# Side-chain replacements in a minibinder against a SnoaL-like domain-containing protein

The surface covered on the target, a SnoaL-like domain-containing protein, comprised a largely helical patch of aromatic, leucine and threonine side chains, bordered by lysines and arginines. No binding was measured; all structures and outcomes described here were computed predictions.

Target sequence: MTPNEALITKFYTAFSNSDFKTMAECYHPKVHFIDPAFGLLKGEQVSKMWEMLLSRSKGNIKIEFFDVKADEFTGSAKWVATYNFSKTNRTVVNRISAEFTFQDGLIIKHADSFDVWKWSKQAFGTTGYLLGWTGFFHKKIQQQALLSLKKFQESK

Starting binder, 89 residues in four helices: GTEEERERMVDAAIRRDERLAAGDPDYPAYDLDLIARARRRGLTGEQIFELAFLYAFAALDAPDDSTLEEYAAIADRLDPSYDRLRARQ

This is the structural model for those sequences.
């Protein structure tokens, strides 16, 4: 296992144990994160986002990960999140592909991707089936995710 | 898409959620009820897409700790929109 494979493994092991502080330690201070739900986050916003997600799940999120691969410069993993989507009280099983870039033994770029329409169908039922492929719906989801993060950061 | 595509998507969405609800007694069905009622009351696929937008935005604006009853209340508030949407035909 390379050092960067061990770093990715540390990150997801911490995630699976609700250990957001150890997750934060895996990131470079200038980290950039991007996914379909939040768009682009930078620096401490990234760690706060994971903290927010874990605090809201109250231990009810299940994280599985596999296919961890890395060299000195880049890495990847696949992971699966199983949780209750609070806004609609529906069970989601989301399959995510992660890409990483490393600097100074830390994650400096982290990109997650997943099938947003499949996620939407699970999270929103019939309305997700009808709307979840549209850019309009994706923008609204991102807007609400960012608002939630802003409120979380302000409440701390 | 075309009106025919919208009609097919609405019917597929209803069938999908009916299958999921049949397999899970705790499956939230409030948006299925909204969409299925709209179809039974004669709304077209286009009108049901508009109803789905109205519901989805209300649901996305609801607090993260909202209950199933609160989401059902959102769906119930859209019931008067059925007649308004039908009248635009």
């Amino acid at each position: 296992m390379t050092p960067n494979e061990a770093l990715i493994t540390k990150f997801y092991t911490a995630f699976s144990n609700s250990d957001f502080k150890t997750m934060a330690e895996c990131y470079h201070p200038k980290v950039h994160f991007i996914d379909p739900a939040f768009g682009l986050l930078k620096g401490e916003q990234v760690s706060k986002m994971w903290e927010m997600l874990l605090s809201r799940s109250k231990g009810n999120i299940k994280i599985e990960f596999f296919d961890v691969k890395a060299d000195e410069f880049t890495g990847s993993a696949k992971w699966v999140a199983t949780y209750n989507f609070s806004k609609t009280n529906r069970t989601v099983v989301n399959r995510i592909s992660a890409e990483f870039t490393f600097q100074d033994g830390l994650i400096i770029k982290h990109a997650d991707s997943f099938d947003v329409w499949k996620w939407s169908k699970q999270a929103f039922g019939t309305t997700g089936y009808l709307l979840g492929w549209t850019g309009f719906f994706h923008k609204k989801i991102q807007q609400q995710a960012l608002l939630s993060l802003k409120k979380f950061q302000e409440s701390k | 898409g075309t009106e025919e595509e919208r009609e097919r998507m609405v019917d597929a969405a209803i069938r999908r959620d009916e299958r999921l609800a049949a397999g899970d007694p705790d499956y939230p069905a409030y948006d299925l009820d909204l969409i299925a009622r709209a179809r039974r009351r004669g709304l077209t696929g286009e009108q049901i897409f508009e109803l789905a937008f109205l519901y989805a935005f209300a649901a996305l604006d609801a607090p993260d700790d909202s209950t199933l009853e609160e989401y059902a209340a959102i769906a119930d508030r859209l019931d008067p929109s059925y007649d308004r949407l039908r009248a635009r035909q």

Each step made one or two replacements in the incumbent, the best binder so far, and was judged against it.

## 1. Y27N

The Y27N variant's predicted affinity decreased sharply. Binder Tyr27, in a loop, had lain against target Arg90 and hydrogen-bonded to it. The variant could not be placed reliably, but the shorter asparagine probably could not reproduce that pairing.

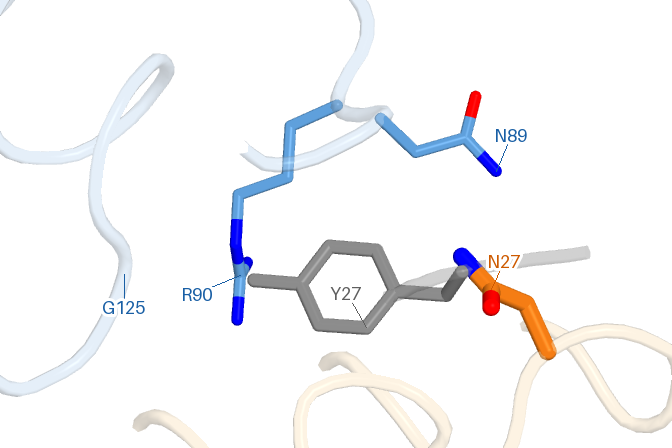
Y27N near target Asn89, Arg90 and Gly125, with the old side chain gray, the new one orange and target residues blue. Here and below, any dashes link polar atoms that lie close in one sampled model; the description keeps to bonds found in a majority of the models.

## 2. F53Y

With F53Y, modelled binding became much worse. Binder Phe53, in helix 3, had contacted target Leu131 and Phe136. No dependable complex emerged, so poor accommodation of the longer, hydroxyl-tipped ring remained an inference.

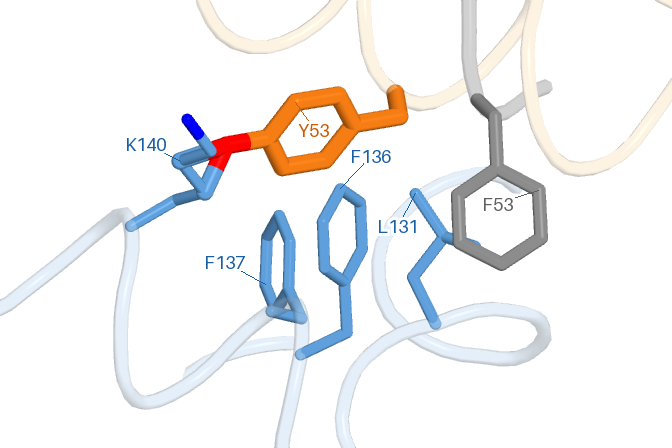
F53Y near target Leu131, Phe136, Phe137 and Lys140.

## 3. Y55N and A56M

Together, Y55N and A56M were predicted to destabilize the complex. In binder helix 3, Tyr55 had met target Thr127, and Ala56 target Phe137. The variant's placement was uncertain, and losing the ring could not be separated from enlarging its neighbour.

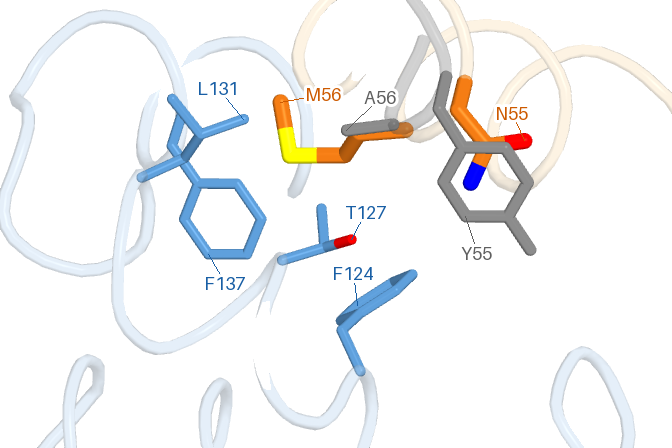
Y55N and A56M near target Phe124, Thr127, Leu131 and Phe137.

## 4. A62Y

The A62Y variant's computed affinity decreased. Binder Ala62, in a loop, had hydrogen-bonded to target Lys87 through its backbone. Tyrosine could in principle do likewise, and without a trustworthy structure the decline went unexplained.

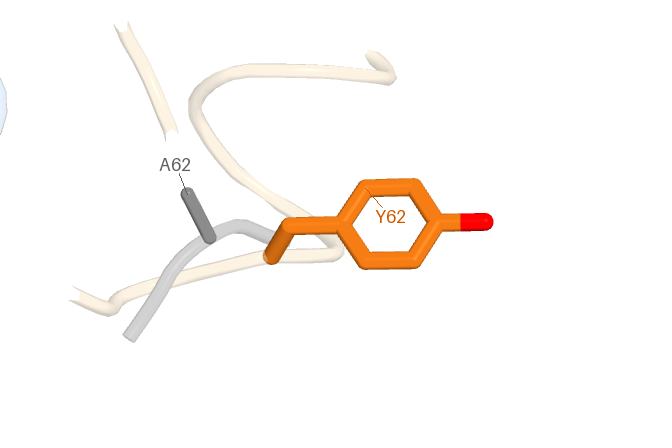
A62Y, with no target residue close enough to be drawn.

## 5. A59V

For A59V, predicted binding became much better. Binder Ala59, in helix 3, had only grazed target Lys87, whereas valine rested against both Lys87 and Phe124, probably filling a nonpolar gap. Elsewhere, binder Pro28 gained contact with target Asn89 and binder Asp31 with target Thr127, although hydrogen bonds to target Thr88 and Thr126 were lost. This variant became the incumbent.

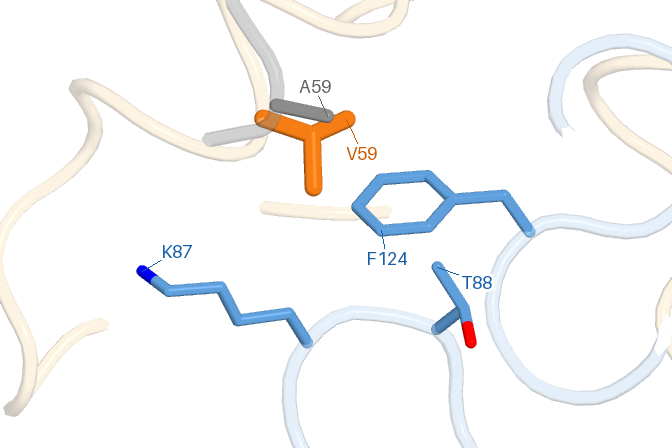
A59V near target Lys87, Thr88 and Phe124.

## 6. F49L and D61N

F49L with D61N, both in helix 3, strongly destabilized the modelled complex. Leucine preserved the contact with target Leu130. Asparagine kept the hydrogen bond to target Gln144 but, being neutral, lost the salt bridge to Lys140. That loss was a plausible but unisolated cause, and contacts with target Trp117, Thr126 and Phe137 also lapsed.

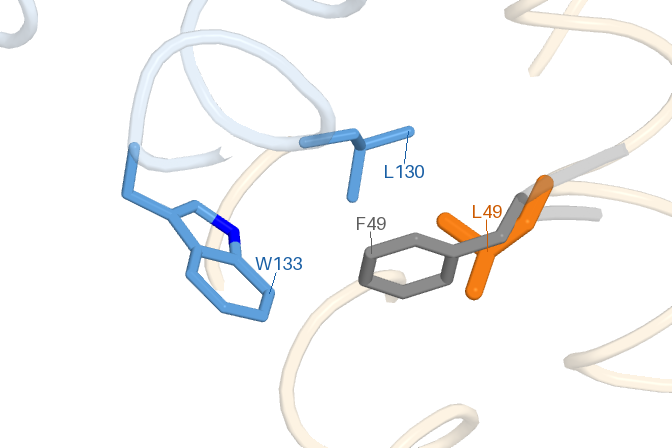
F49L near target Leu130 and Trp133.

## 7. F53T

The F53T variant's predicted affinity increased. Threonine retained contact with target Phe136 and gave up Leu131, which did not itself explain the gain. Considered alongside tyrosine, it suggested that this position tolerated a hydroxyl on a compact side chain but not on a long one. F53T joined A59V in the incumbent.

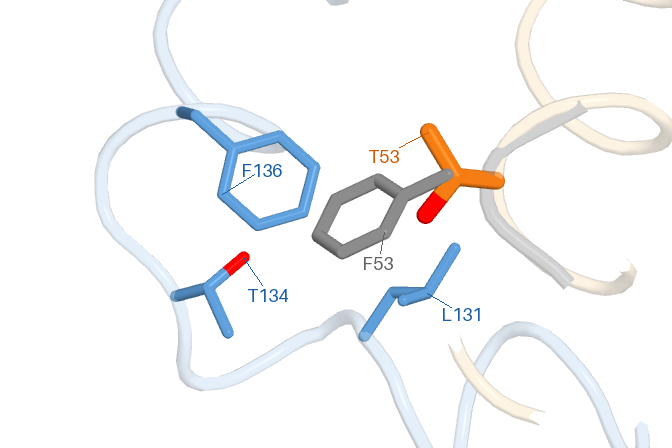
F53T near target Leu131, Thr134 and Phe136.

## 8. M9F

With M9F, computed binding worsened greatly. Binder Met9, in helix 1, had touched target Tyr129, Leu130 and Trp133; phenylalanine exchanged Tyr129 for Leu131. The binder shifted, and its Ala12, Ala13 and Arg16 also left target Tyr129. Despite new contacts elsewhere, the rigid ring apparently fitted less well than flexible methionine.

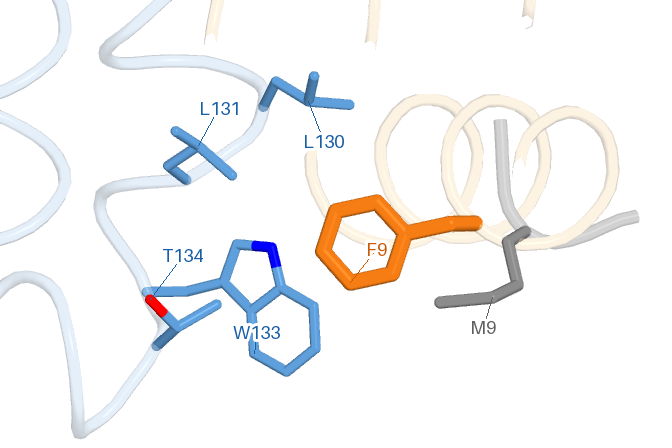
M9F near target Leu130, Leu131 and Trp133, with the old binder laid onto the new pose.

## 9. A52V

A52V destabilized the predicted complex. Binder Ala52, in helix 3, had sat against target Thr127 and Leu131, whereas valine met Leu130 and Leu131. Packing elsewhere against target Arg90, Gly125 and Thr127 was lost, suggesting that the added bulk disturbed a close fit.

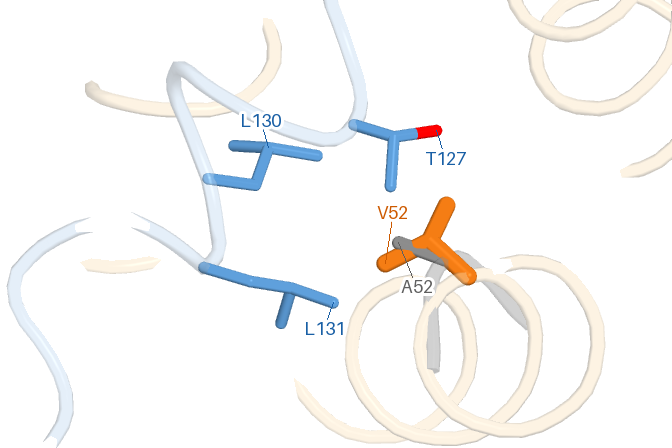
A52V near target Thr127, Leu130 and Leu131.

## 10. I35N

The I35N variant's expected affinity was roughly maintained. Binder Ile35, in helix 2, had leaned on target Thr126 and Thr127. Asparagine hydrogen-bonded to both, perhaps compensating for reduced packing, since threonine offers both a hydroxyl and a methyl group. The incumbent kept isoleucine.

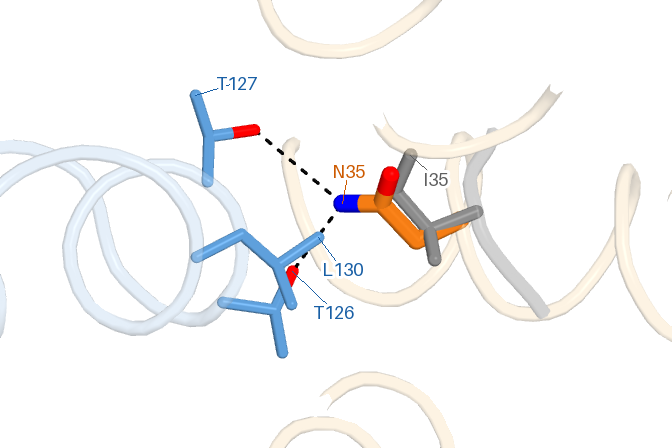
I35N near target Thr126, Thr127 and Leu130.

## 11. A52K and F57E

For A52K with F57E, both in helix 3, predicted binding became far worse. Lysine hydrogen-bonded to target Thr126 and Thr127 but lost Leu131. Binder Phe57 had covered target Phe136 and Lys140, whereas glutamate scarcely reached the latter. The binder moved, and its Asp17 lost hydrogen bonds to target Thr126. Either replacement could have been responsible.

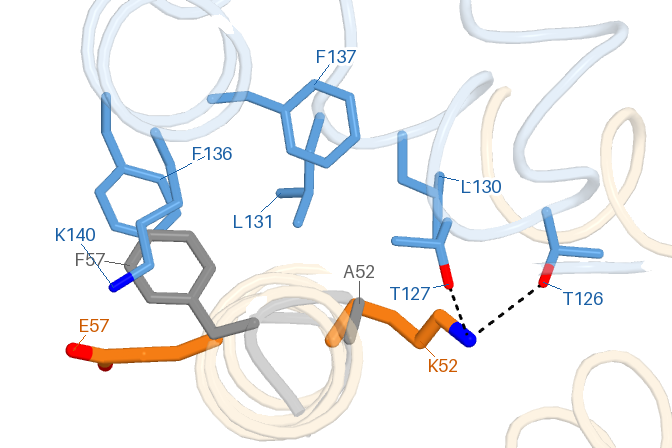
A52K and F57E near target Thr126, Thr127, Leu131, Phe136 and Lys140.

## 12. A52L

A52L greatly destabilized the computed complex. Leucine kept alanine's contact with target Thr127 but not Leu131, and other binder residues lost contacts with target Phe124, Thr127 and Tyr129. Like the valine and lysine variants, this result was consistent with little room beyond a methyl group.

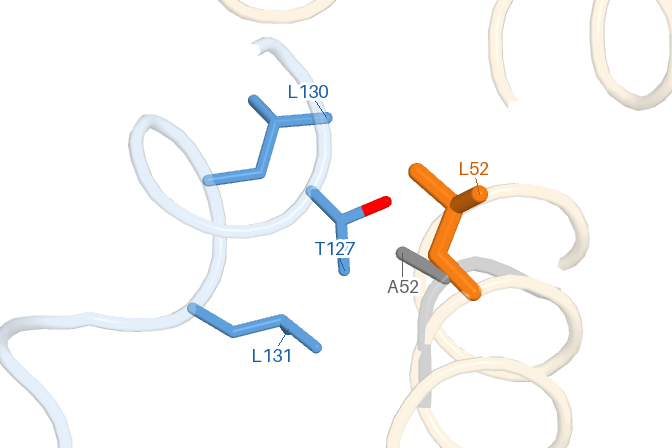
A52L near target Thr127, Leu130 and Leu131.

## 13. A56E

The A56E variant's modelled affinity fell steeply. Binder Ala56 had faced target Phe124 and Phe137. Glutamate kept both, reached target Leu131 and hydrogen-bonded to Thr127, but burying a charge among nonpolar residues probably outweighed these additions. Salt bridges elsewhere to target Arg90 and Lys87 also disappeared.

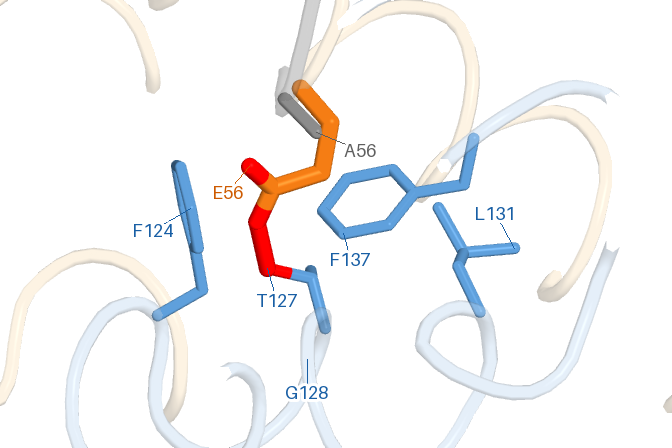
A56E near target Phe124, Thr127, Leu131 and Phe137.

## 14. V59D

With V59D, predicted binding deteriorated severely. Binder Val59 had nestled against target Lys87 and Phe124, and the aspartate variant had no reliable binding geometry. Despite the nearby lysine, the site appeared to favor nonpolar bulk over negative charge.

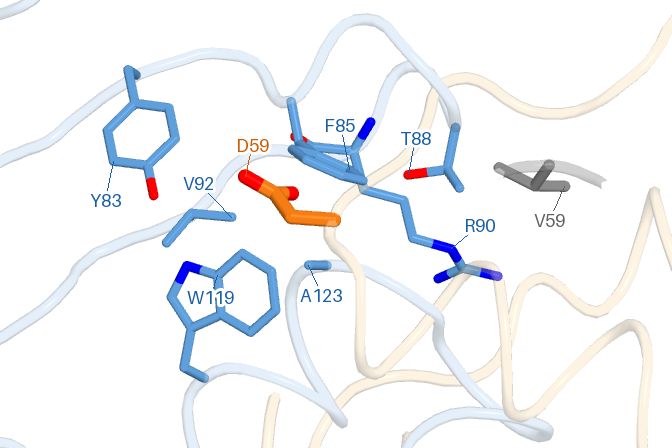
The V59D variant laid onto the earlier design's pose, near target Phe85, Thr88, Arg90 and Ala123.

## 15. L60S

L60S was predicted to destabilize the complex greatly. Binder Leu60, in helix 3, had engaged target Phe124, Lys140 and Ile141. The new contacts could not be assigned with confidence, but small, polar serine presumably left this surface poorly covered.

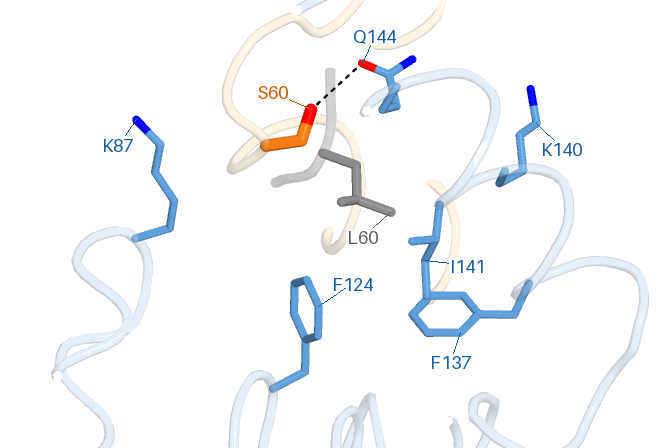
L60S near target Phe124, Phe137, Lys140 and Ile141.

## 16. I14M and Y82I

The predicted affinity of the variant carrying I14M and Y82I increased. Binder position 14, in helix 1, only brushed target Thr126 before and after, and position 82, in helix 4, had no consistent target contact either way. Some packing elsewhere against target Thr126 and Thr127 was lost. The contacts did not explain the gain, and neither replacement could be credited alone. Both entered the incumbent.

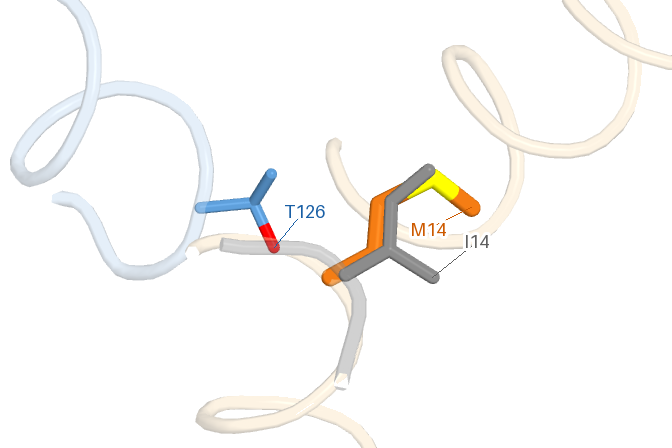
I14M near target Thr126.

## 17. A13V and D61L

For A13V with D61L, modelled binding became much worse. In binder helix 1, valine kept alanine's contacts with target Thr126, Tyr129 and Leu130, but its neighbours Val10, Ala12 and Arg16 lost contacts. Leucine forfeited aspartate's salt bridge to target Lys140 and hydrogen bond to Gln144. Crowding, lost polar interactions or both may have contributed.

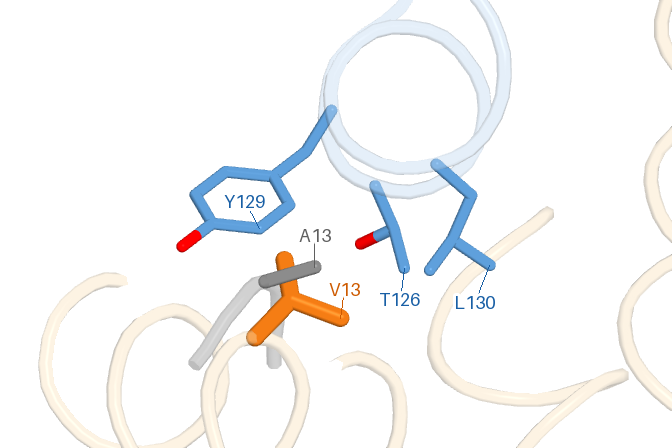
A13V near target Thr126, Tyr129 and Leu130.

## The final design and the target's preferences

The best design carried I14M, F53T, A59V and Y82I. It was predicted to bind far better than the start, through a confidently modelled interface.

Final sequence: GTEEERERMVDAAMRRDERLAAGDPDYPAYDLDLIARARRRGLTGEQIFELATLYAFAVLDAPDDSTLEEYAAIADRLDPSIDRLRARQ

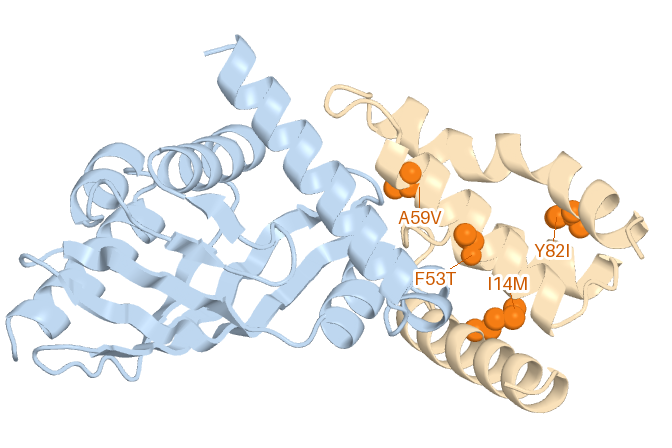
The final complex, with the target pale blue, the binder pale orange and side chains differing from the start as orange spheres.

The predictions favored closely fitted nonpolar side chains on binder helix 3, particularly Val59 and Leu60 against target Phe124. Nearby binder positions did best with compact residues: alanine at 52 and 56, and threonine at 53. On binder helix 1, flexible Met9 suited target Tyr129, Leu130 and Trp133.

Around this core, the favored design paired binder Tyr27, Asp17 and Asp31 with target Arg90, binder Asp64 with target Lys87, and binder Asp61 with target Lys140, although no aspartate was tested alone. Binder position 35 accepted either isoleucine or asparagine.

In the binder, the predictions disfavored added bulk at 52, phenylalanine at 9, tyrosine at 53 or 62, negative charge at 56 or 59, and small polar residues at 27 or 60.